# Substitutions in a minibinder against an MsrB domain-containing protein

The target is an MsrB domain-containing protein.

Target sequence: MTTPLTNCAGPQEKDGSKDMSDEEWRRILTAQEYHILREKGTDPVGGKYDDVFDEGEYVCAGCKTPLYLSSMKFACGCGWPGFYDCIPKRVREQPDRDGRRVEIVCNVCNSHLGHVFRGEGFRNPPPNERHCVNSTSIIFRPTQQS

Starting binder sequence: GMFEDQKDVLRELAREAGLSEKDFERAFELFKKLHYKYVEKYLKGMSKEERKRYLAGFLPNRFYDFLDWFKEELKKERARQ

In silico complex, binder last:
Amino acid sequence: MTTPLTNCAGPQEKDGSKDMSDEEWRRILTAQEYHILREKGTDPVGGKYDDVFDEGEYVCAGCKTPLYLSSMKFACGCGWPGFYDCIPKRVREQPDRDGRRVEIVCNVCNSHLGHVFRGEGFRNPPPNERHCVNSTSIIFRPTQQS
Amino acid sequence: GMFEDQKDVLRELAREAGLSEKDFERAFELFKKLHYKYVEKYLKGMSKEERKRYLAGFLPNRFYDFLDWFKEELKKERARQ
């Protein structure tokens, strides 16, 4: 059954269909992209999408799969892009190596996106999570305009 | 201010992440410097009580994410020494 509320909460069926070898990723990604997406790095605060709220979608920088809609983005005061939901089946959660946080990855290519947090008191529609996403991990595609 | 009220909590998170007290102090000062404007902008209009409650949940999570970047910078610095 499809997800009726555009809710990414809970386990997602693992895909991985666009993942590649490390060698192939190194050829197509810039050094910074590789560091963030494949080595699970973190952008410095103040990335390019912090203040972007234009209409459109955000795709995985690695495999270009749509992950978030602009309508899911919110001003969270954190200095990284924040989304309260994701497109169904496109983002997967897994325990972070640090034993404390929950990592989010592109479900289609396994590239690192950042972390998801819950229960922080924001006033968004369900699931009202905070996907804290590296700007380097996503590319904004504005809705087509005249 | 608003960051100082949480400093003890953030110190504990830094220790959990493997930072010395000296490194924590550096991290805390830099975190304040880099994040003040984002937090202040969002909290504009909240009462002191609302701000305090909100920050108690949010600021620790945010600081822990920031520590990922900060620890990489420390590793680079130490590799040069």

All structures and binding outcomes here are computed predictions, with no experimental measurements behind them.

## Step 1. Binder positions 58 and 72

Changing phenylalanine 58 to tryptophan and glutamate 72 to leucine appears detrimental to predicted binding. In the starting design, Phe58 rests against the target's Gly77, Cys78, Phe122 and Arg130, while Glu72 hydrogen-bonds to target His35. The variant cannot be placed reliably on the target. The larger ring may fit poorly, but the two effects cannot be separated. The starting design remains the parent, the best design so far and the basis for the next substitution.

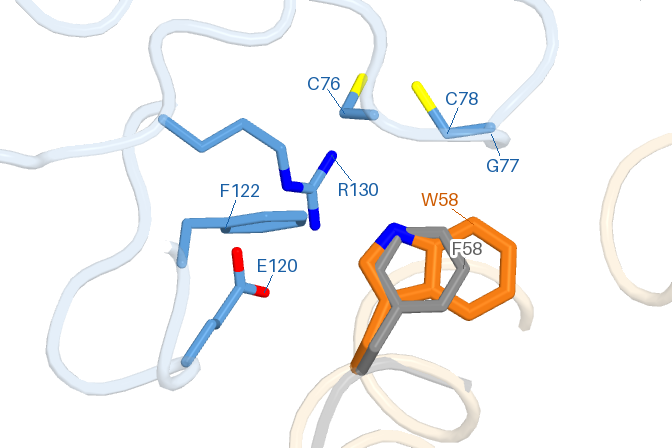
Phenylalanine 58 to tryptophan, with the old side chain gray, the new one orange and target residues, including Cys78, Phe122 and Arg130, blue. The close-ups each come from a single predicted structure, whose polar contacts are dashed; a bond that most other predictions lack is treated as absent in the text.

## Step 2. Binder position 58

For the phenylalanine 58 to proline variant, the interface is predicted to bind far worse, and no dependable bound arrangement emerges. Proline removes the aromatic ring and lacks the backbone amide hydrogen that a helix uses, so lost packing and a disturbed third helix are both plausible causes. The parent keeps Phe58.

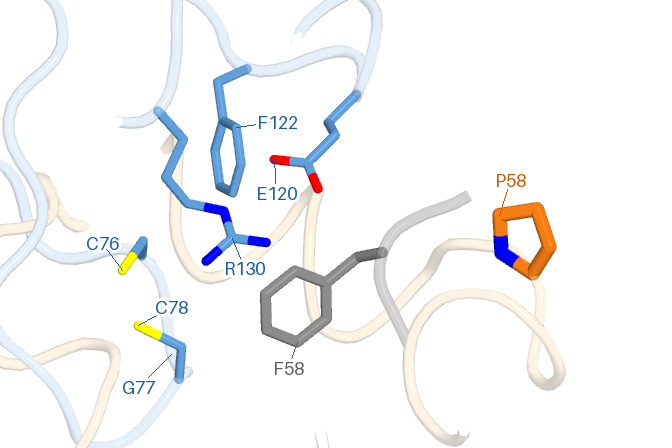
Phenylalanine 58 to proline, with the variant laid onto the parent's pose near target Gly77, Cys78, Phe122 and Arg130.

## Step 3. Binder positions 13 and 61

Once leucine 13 is changed to isoleucine and asparagine 61 to arginine, the binder is expected to grip far more loosely than the parent. Leu13 only grazes target Arg100, whereas Asn61 lies against target Phe117 and hydrogen-bonds to Glu120. A long arginine may not fit there, although the variant's placement is too uncertain to tell. Neither substitution is kept.

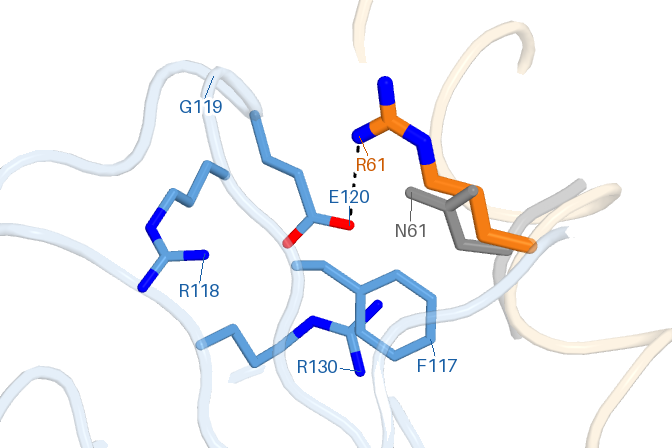
Asparagine 61 to arginine, beside target Phe117, Glu120 and Arg130.

## Step 4. Binder positions 57 and 64

The predicted verdict on glycine 57 to asparagine with tyrosine 64 to leucine is greatly improved binding. Leu64 preserves the tyrosine's packing against target Arg100 and Arg101 and adds a backbone hydrogen bond to Arg101. Binder Leu13 now settles against Arg100 too. Asn57 brushes target Glu120, where glycine had no lasting contact.

Replacing a flexible glycine may steady the third helix, and the smaller leucine may allow a closer approach, but neither effect is isolated. Both substitutions enter the parent.

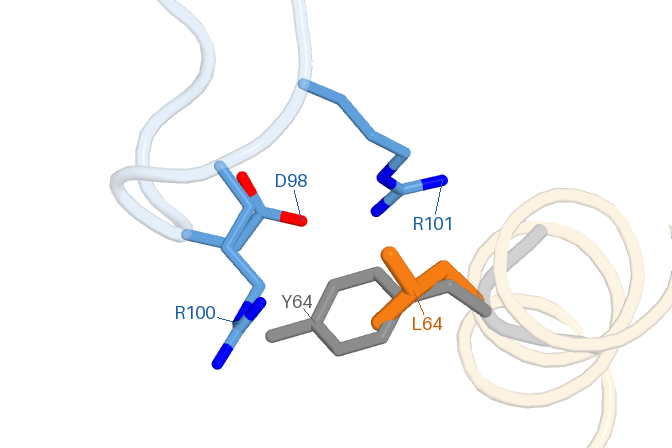
Tyrosine 64 to leucine, with target Asp98, Arg100 and Arg101.

## Step 5. Binder position 68

Aspartate 68 to tryptophan gives a binder computed to be far looser than the parent. Asp68 forms a salt bridge with target Arg101, which a bulky, neutral indole cannot reproduce. The variant has no trustworthy docked structure, so the lost charge pairing is an inferred cause. Asp68 stays.

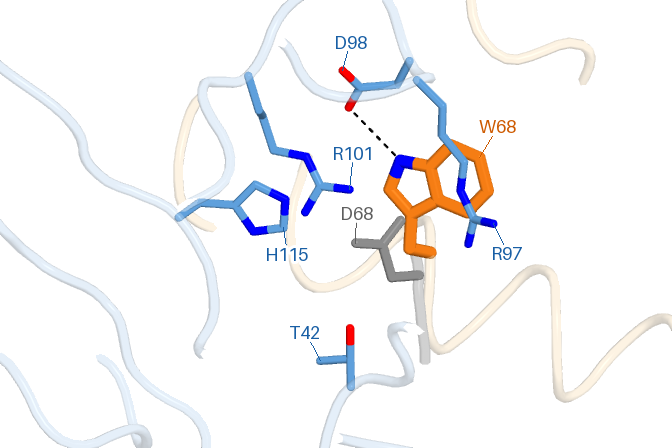
Aspartate 68 to tryptophan, near target Thr42, Arg101 and His115.

## Step 6. Binder positions 54 and 64

Tyrosine 54 to leucine with leucine 64 to glutamine appears strongly detrimental to predicted binding. Tyr54 makes only glancing contact with target Glu120, while Leu64 lies against target Arg100 and Arg101. Polar glutamine may suit the arginines' hydrocarbon stems less well, but the new contacts are unresolved and either change could be responsible. The parent is unchanged.

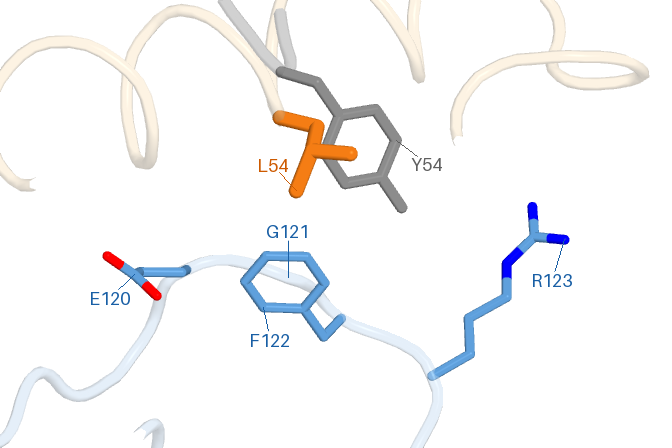
Tyrosine 54 to leucine, beside target Glu120, Gly121, Phe122 and Arg123.

## Step 7. Binder positions 64 and 66

For the variant combining leucine 64 to isoleucine and phenylalanine 66 to leucine, the modelled interface binds far worse, and the binder finds no well-defined position. Isoleucine branches next to the backbone and might disturb the fit that Leu64 makes with target Arg101. Phe66 scarcely reaches target Trp80, though it could support the binder's own fold. Both substitutions are dropped.

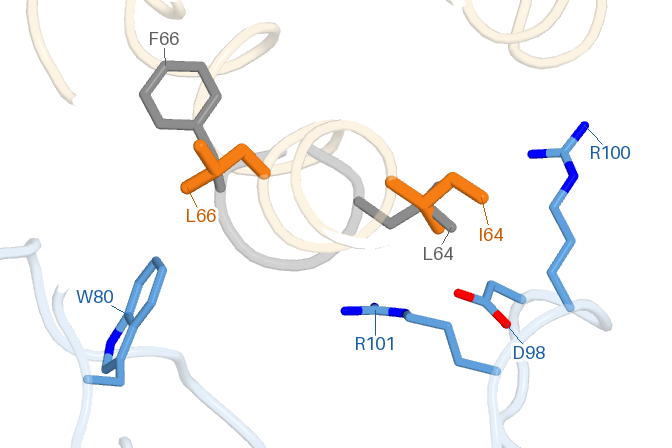
Leucine 64 to isoleucine and phenylalanine 66 to leucine, with target Trp80, Arg100 and Arg101.

## Step 8. Binder positions 38 and 42

Once tyrosine 38 is changed to phenylalanine and tyrosine 42 to glutamine, the predicted grip is looser than the parent's. Residue 38 keeps target Gly77 but trades Val45 and Gly79 for Cys76 and Phe122. Gln42 merely skims target Phe122, whereas the tyrosine covered it along with Cys76 and Gly77. Binder Asp65 also loses its packing against target Trp80. Thinner coverage by the second helix may explain the decline, and the parent stands.

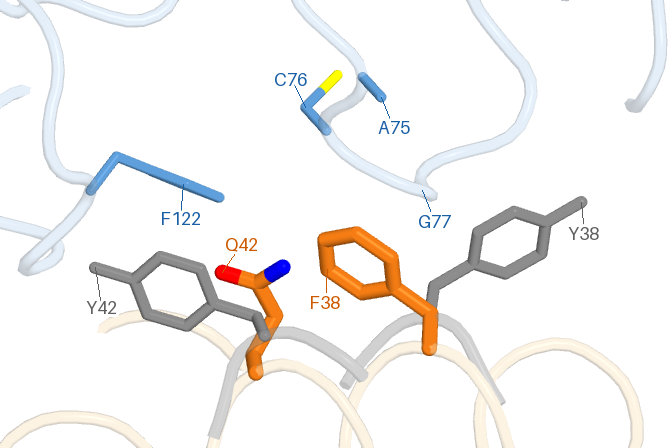
Tyrosine 38 to phenylalanine and tyrosine 42 to glutamine, with the old binder laid onto the new pose near target Cys76, Gly77 and Phe122.

## Step 9. Binder positions 38 and 62

The computed verdict on tyrosine 38 to arginine with arginine 62 to threonine is much improved binding. Arg38 retains packing against target Gly77 and Gly79 and forms a salt bridge with target Asp50. Arg62 hydrogen-bonded to the backbone of target Gly77 but sat near the like charge of Arg130. Thr62 instead hydrogen-bonds to Arg130 and still contacts Cys78. Binder His35 shifts from target Val45 and Trp80 onto Cys78.

In effect, a positive charge moves from a repelling neighbour to an attracting one, a plausible benefit whose credit belongs to the pair. Both substitutions are carried forward.

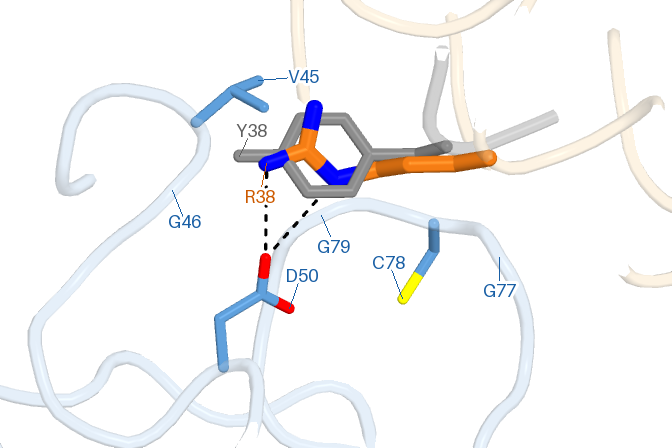
Tyrosine 38 to arginine, with target Val45, Asp50, Gly77 and Gly79.

## Step 10. Binder positions 39 and 66

Valine 39 to tyrosine with phenylalanine 66 to serine yields a binder predicted to be far looser than the parent. Tyr39 makes fuller contact with target Gly77, and residue 66 remains marginal to target Trp80. However, binder Thr62 loses its hydrogen bond to Arg130, and binder Leu34 and His35 leave target Val45 and Cys78, respectively. As in step 7, removing Phe66 may undermine the fold, though again it is not changed alone. Neither substitution is retained.

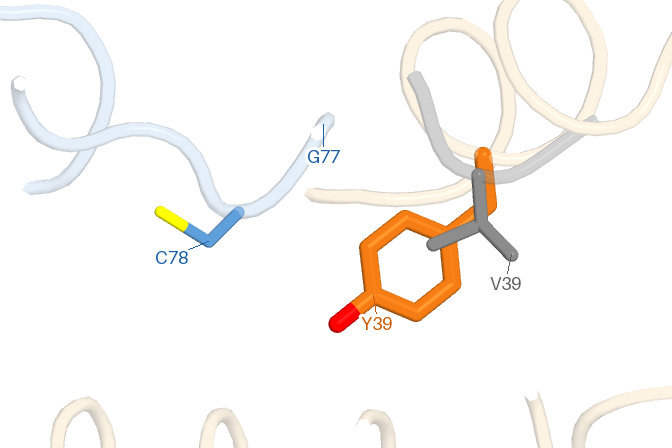
Valine 39 to tyrosine, beside target Gly77 and Cys78.

## Step 11. Binder positions 2 and 72

Methionine 2 to phenylalanine with glutamate 72 to tyrosine appears inconsequential for predicted binding. Residue 2, in a loop, has no persistent target contact in either form. Tyr72 leans on target His35, which Glu72 only brushes in this parent, and binder Arg53 gains contact with target Glu120 and Gly121. The added contacts bring no evident advantage, so the parent stays.

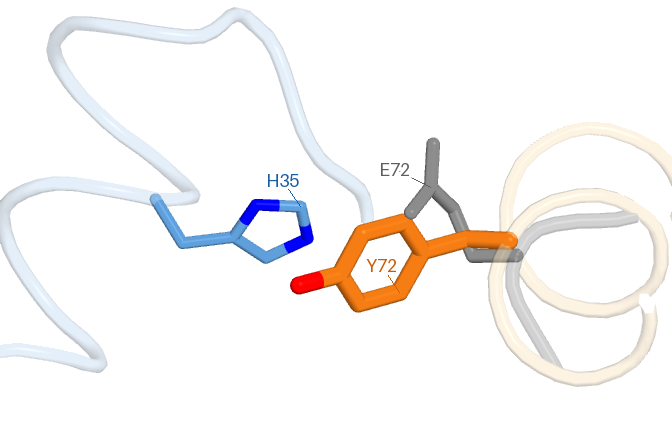
Glutamate 72 to tyrosine, next to target His35.

## Step 12. Binder positions 16 and 72

For the variant with glutamate 16 to serine and glutamate 72 to aspartate, the interface is predicted to bind about as before. Ser16 gives up a salt bridge to target Arg100, while Asp72 gains a hydrogen bond to target His35. These changes may offset each other, or both may matter little. The variant is not adopted.

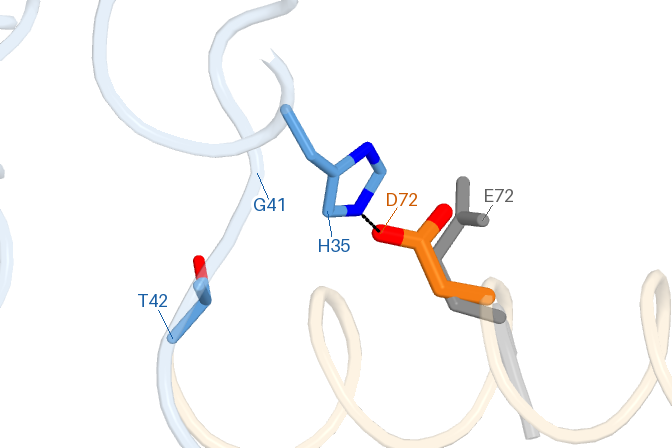
Glutamate 72 to aspartate, with target His35, Gly41 and Thr42.

## Step 13. Binder position 61

Once asparagine 61 is changed to aspartate, the binder is expected to grip about as tightly as the parent. Asp61 keeps the packing against target Phe117, but the hydrogen bond to Glu120 gives way to contact between like charges. The contacts do not explain why this is tolerated; preserving size and shape may be enough. Asn61 remains.

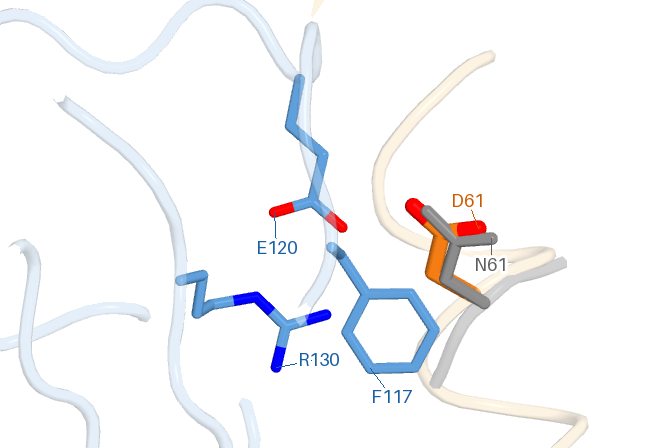
Asparagine 61 to aspartate, among target Phe117, Glu120 and Arg130.

## Step 14. Binder position 42

The predicted verdict on tyrosine 42 to valine is improved binding. Tyr42 lies against target Phe122, whereas Val42 meets Cys76. Binder Phe58 exchanges target Phe122 for Glu120, and binder Arg53 reaches Gly121. A compact hydrophobic group may seat better beside Cys76, a contact that the polar glutamine of step 8 does not make. Here the gain belongs to a single substitution, and Val42 joins the parent.

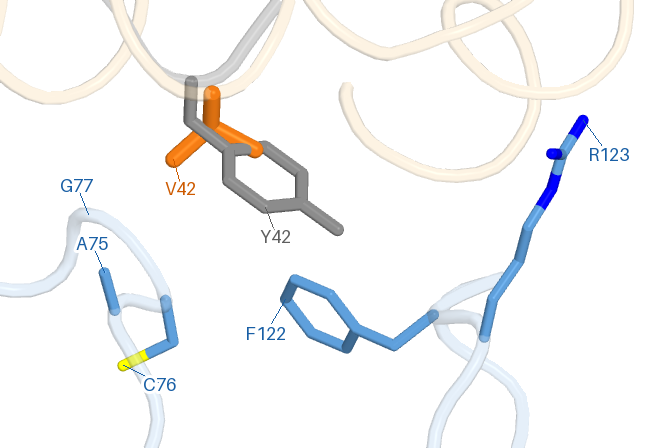
Tyrosine 42 to valine, near target Cys76, Gly77 and Phe122.

## Step 15. Binder positions 35 and 61

Histidine 35 to glycine with asparagine 61 to glutamate leaves a binder predicted to be looser than the parent. Binder His35 contacts target Val45 and Cys78 and hydrogen-bonds to the Cys78 backbone; glycine does none of this. Glu61 keeps target Phe117 but sets a negative charge beside Glu120 in place of a hydrogen bond. Since step 13 tolerates that charge, the missing histidine or glutamate's extra length seems the likelier cause. Both changes are discarded.

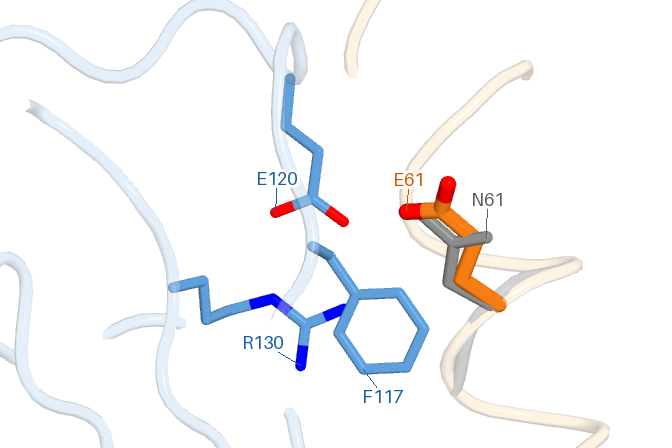
Asparagine 61 to glutamate, with target Phe117, Glu120 and Arg130.

## Step 16. Binder positions 50 and 65

Glutamate 50 to phenylalanine with aspartate 65 to proline appears detrimental to modelled binding. Residue 50 exchanges a salt bridge with target Arg123 for packing against Phe122. Pro65 still touches target Trp80 but lacks the aspartate's salt bridge to Arg101, hydrogen bond to His115 and contact with Phe117. The bond from binder Thr62 to Arg130 also disappears. Lost polar pairings and helix strain from proline could both contribute, and the parent is retained.

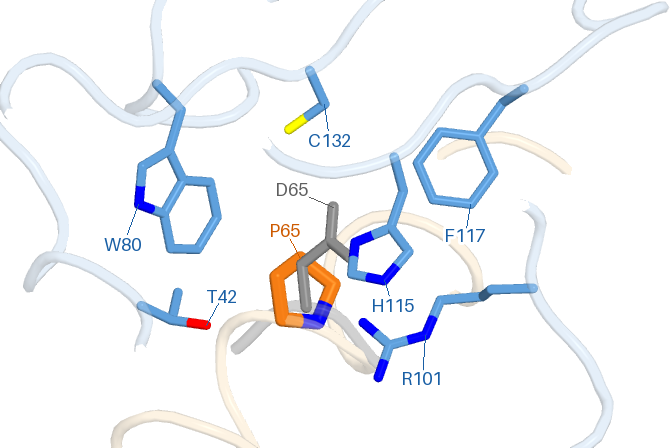
Aspartate 65 to proline, among target Trp80, Arg101, His115 and Phe117.

## Step 17. Binder positions 35 and 65

For the variant with histidine 35 to tryptophan and aspartate 65 to histidine, the interface is computed to bind far worse. Trp35 keeps the histidine's contacts and adds target Trp80. His65 adds packing against target His115 and Cys132 but forfeits the Arg101 salt bridge. Elsewhere, binder Val42 and Tyr54 lose their hold on target Cys76, and Thr62 its bond to Arg130. The larger side chains may gain local contact by displacing their neighbours. Neither is kept.

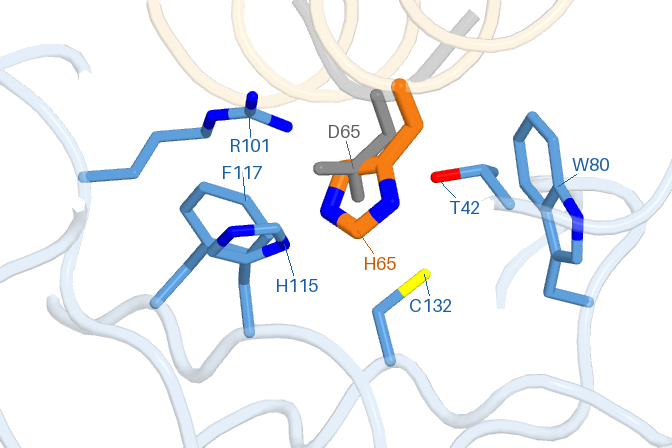
Aspartate 65 to histidine, with target Trp80, Arg101, His115 and Cys132.

## Step 18. Binder position 72

Once glutamate 72 is changed to tyrosine, the predicted grip is about the same as the parent's. A hydrogen bond to target His35 is replaced by packing against the same residue. Together with steps 11 and 12, this suggests a tolerant position. Glu72 stays.

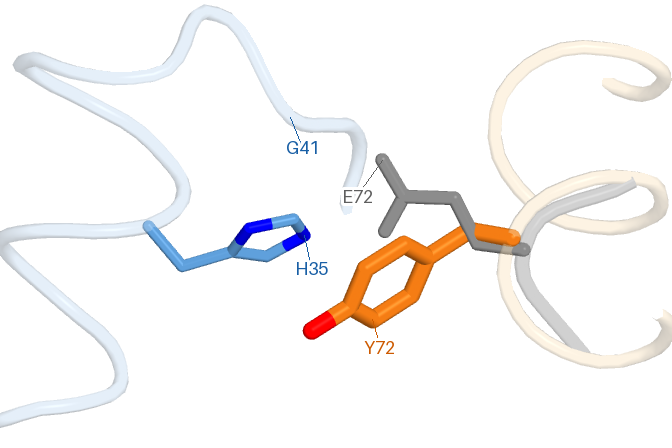
Glutamate 72 to tyrosine, beside target His35 and Gly41.

## The final design and what the target favors

The best design is the parent established in step 14, which is predicted to bind far better than the start, with a confidently modelled interface. It carries tyrosine 38 to arginine, tyrosine 42 to valine, glycine 57 to asparagine, arginine 62 to threonine and tyrosine 64 to leucine.

Final binder sequence: GMFEDQKDVLRELAREAGLSEKDFERAFELFKKLHYKRVEKVLKGMSKEERKRYLANFLPNTFLDFLDWFKEELKKERARQ

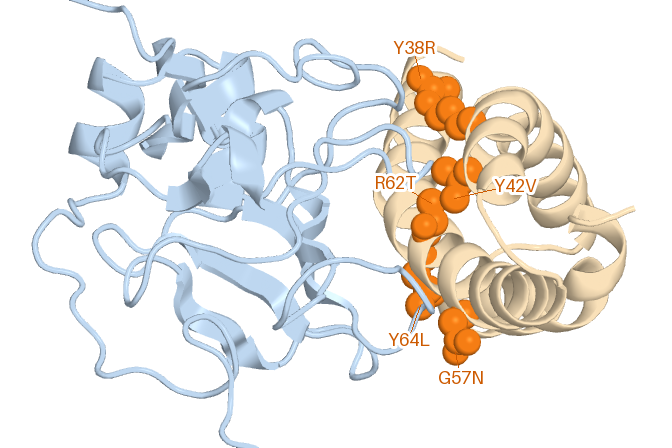
The final complex, with the target pale blue, the binder pale orange and side chains that differ from the start as orange spheres.

The predictions favor an interface carried mainly by the binder's second and third helices, gathered around the target loop from Cys76 to Trp80. On the second helix, they favor histidine at 35 to bond with the Cys78 backbone, a positive side chain at 38 to pair with target Asp50, and a compact hydrophobic one at 42 against Cys76.

On the third helix, they favor phenylalanine at 58, a short polar residue at 61, a small neutral hydrogen-bonding residue at 62 beside target Arg130, and leucine at 64 together with asparagine at 57. Acidic residues at 65 and 68 complement target Arg101, as binder Glu50 does Arg123. Many of these preferences rest on paired substitutions and are therefore inferences. Binder Trp69 covers target Thr42, Asp43 and Pro44 but is never varied, while position 72 accepts glutamate, aspartate or tyrosine.

The predictions disfavor proline in the third helix, removal of the acids facing Arg101 and, less certainly, a positive charge beside Arg130 or the loss of binder Phe66. They also caution against bulk for its own sake: every variant with tryptophan at 35, 58 or 68 has weaker predicted binding than its parent.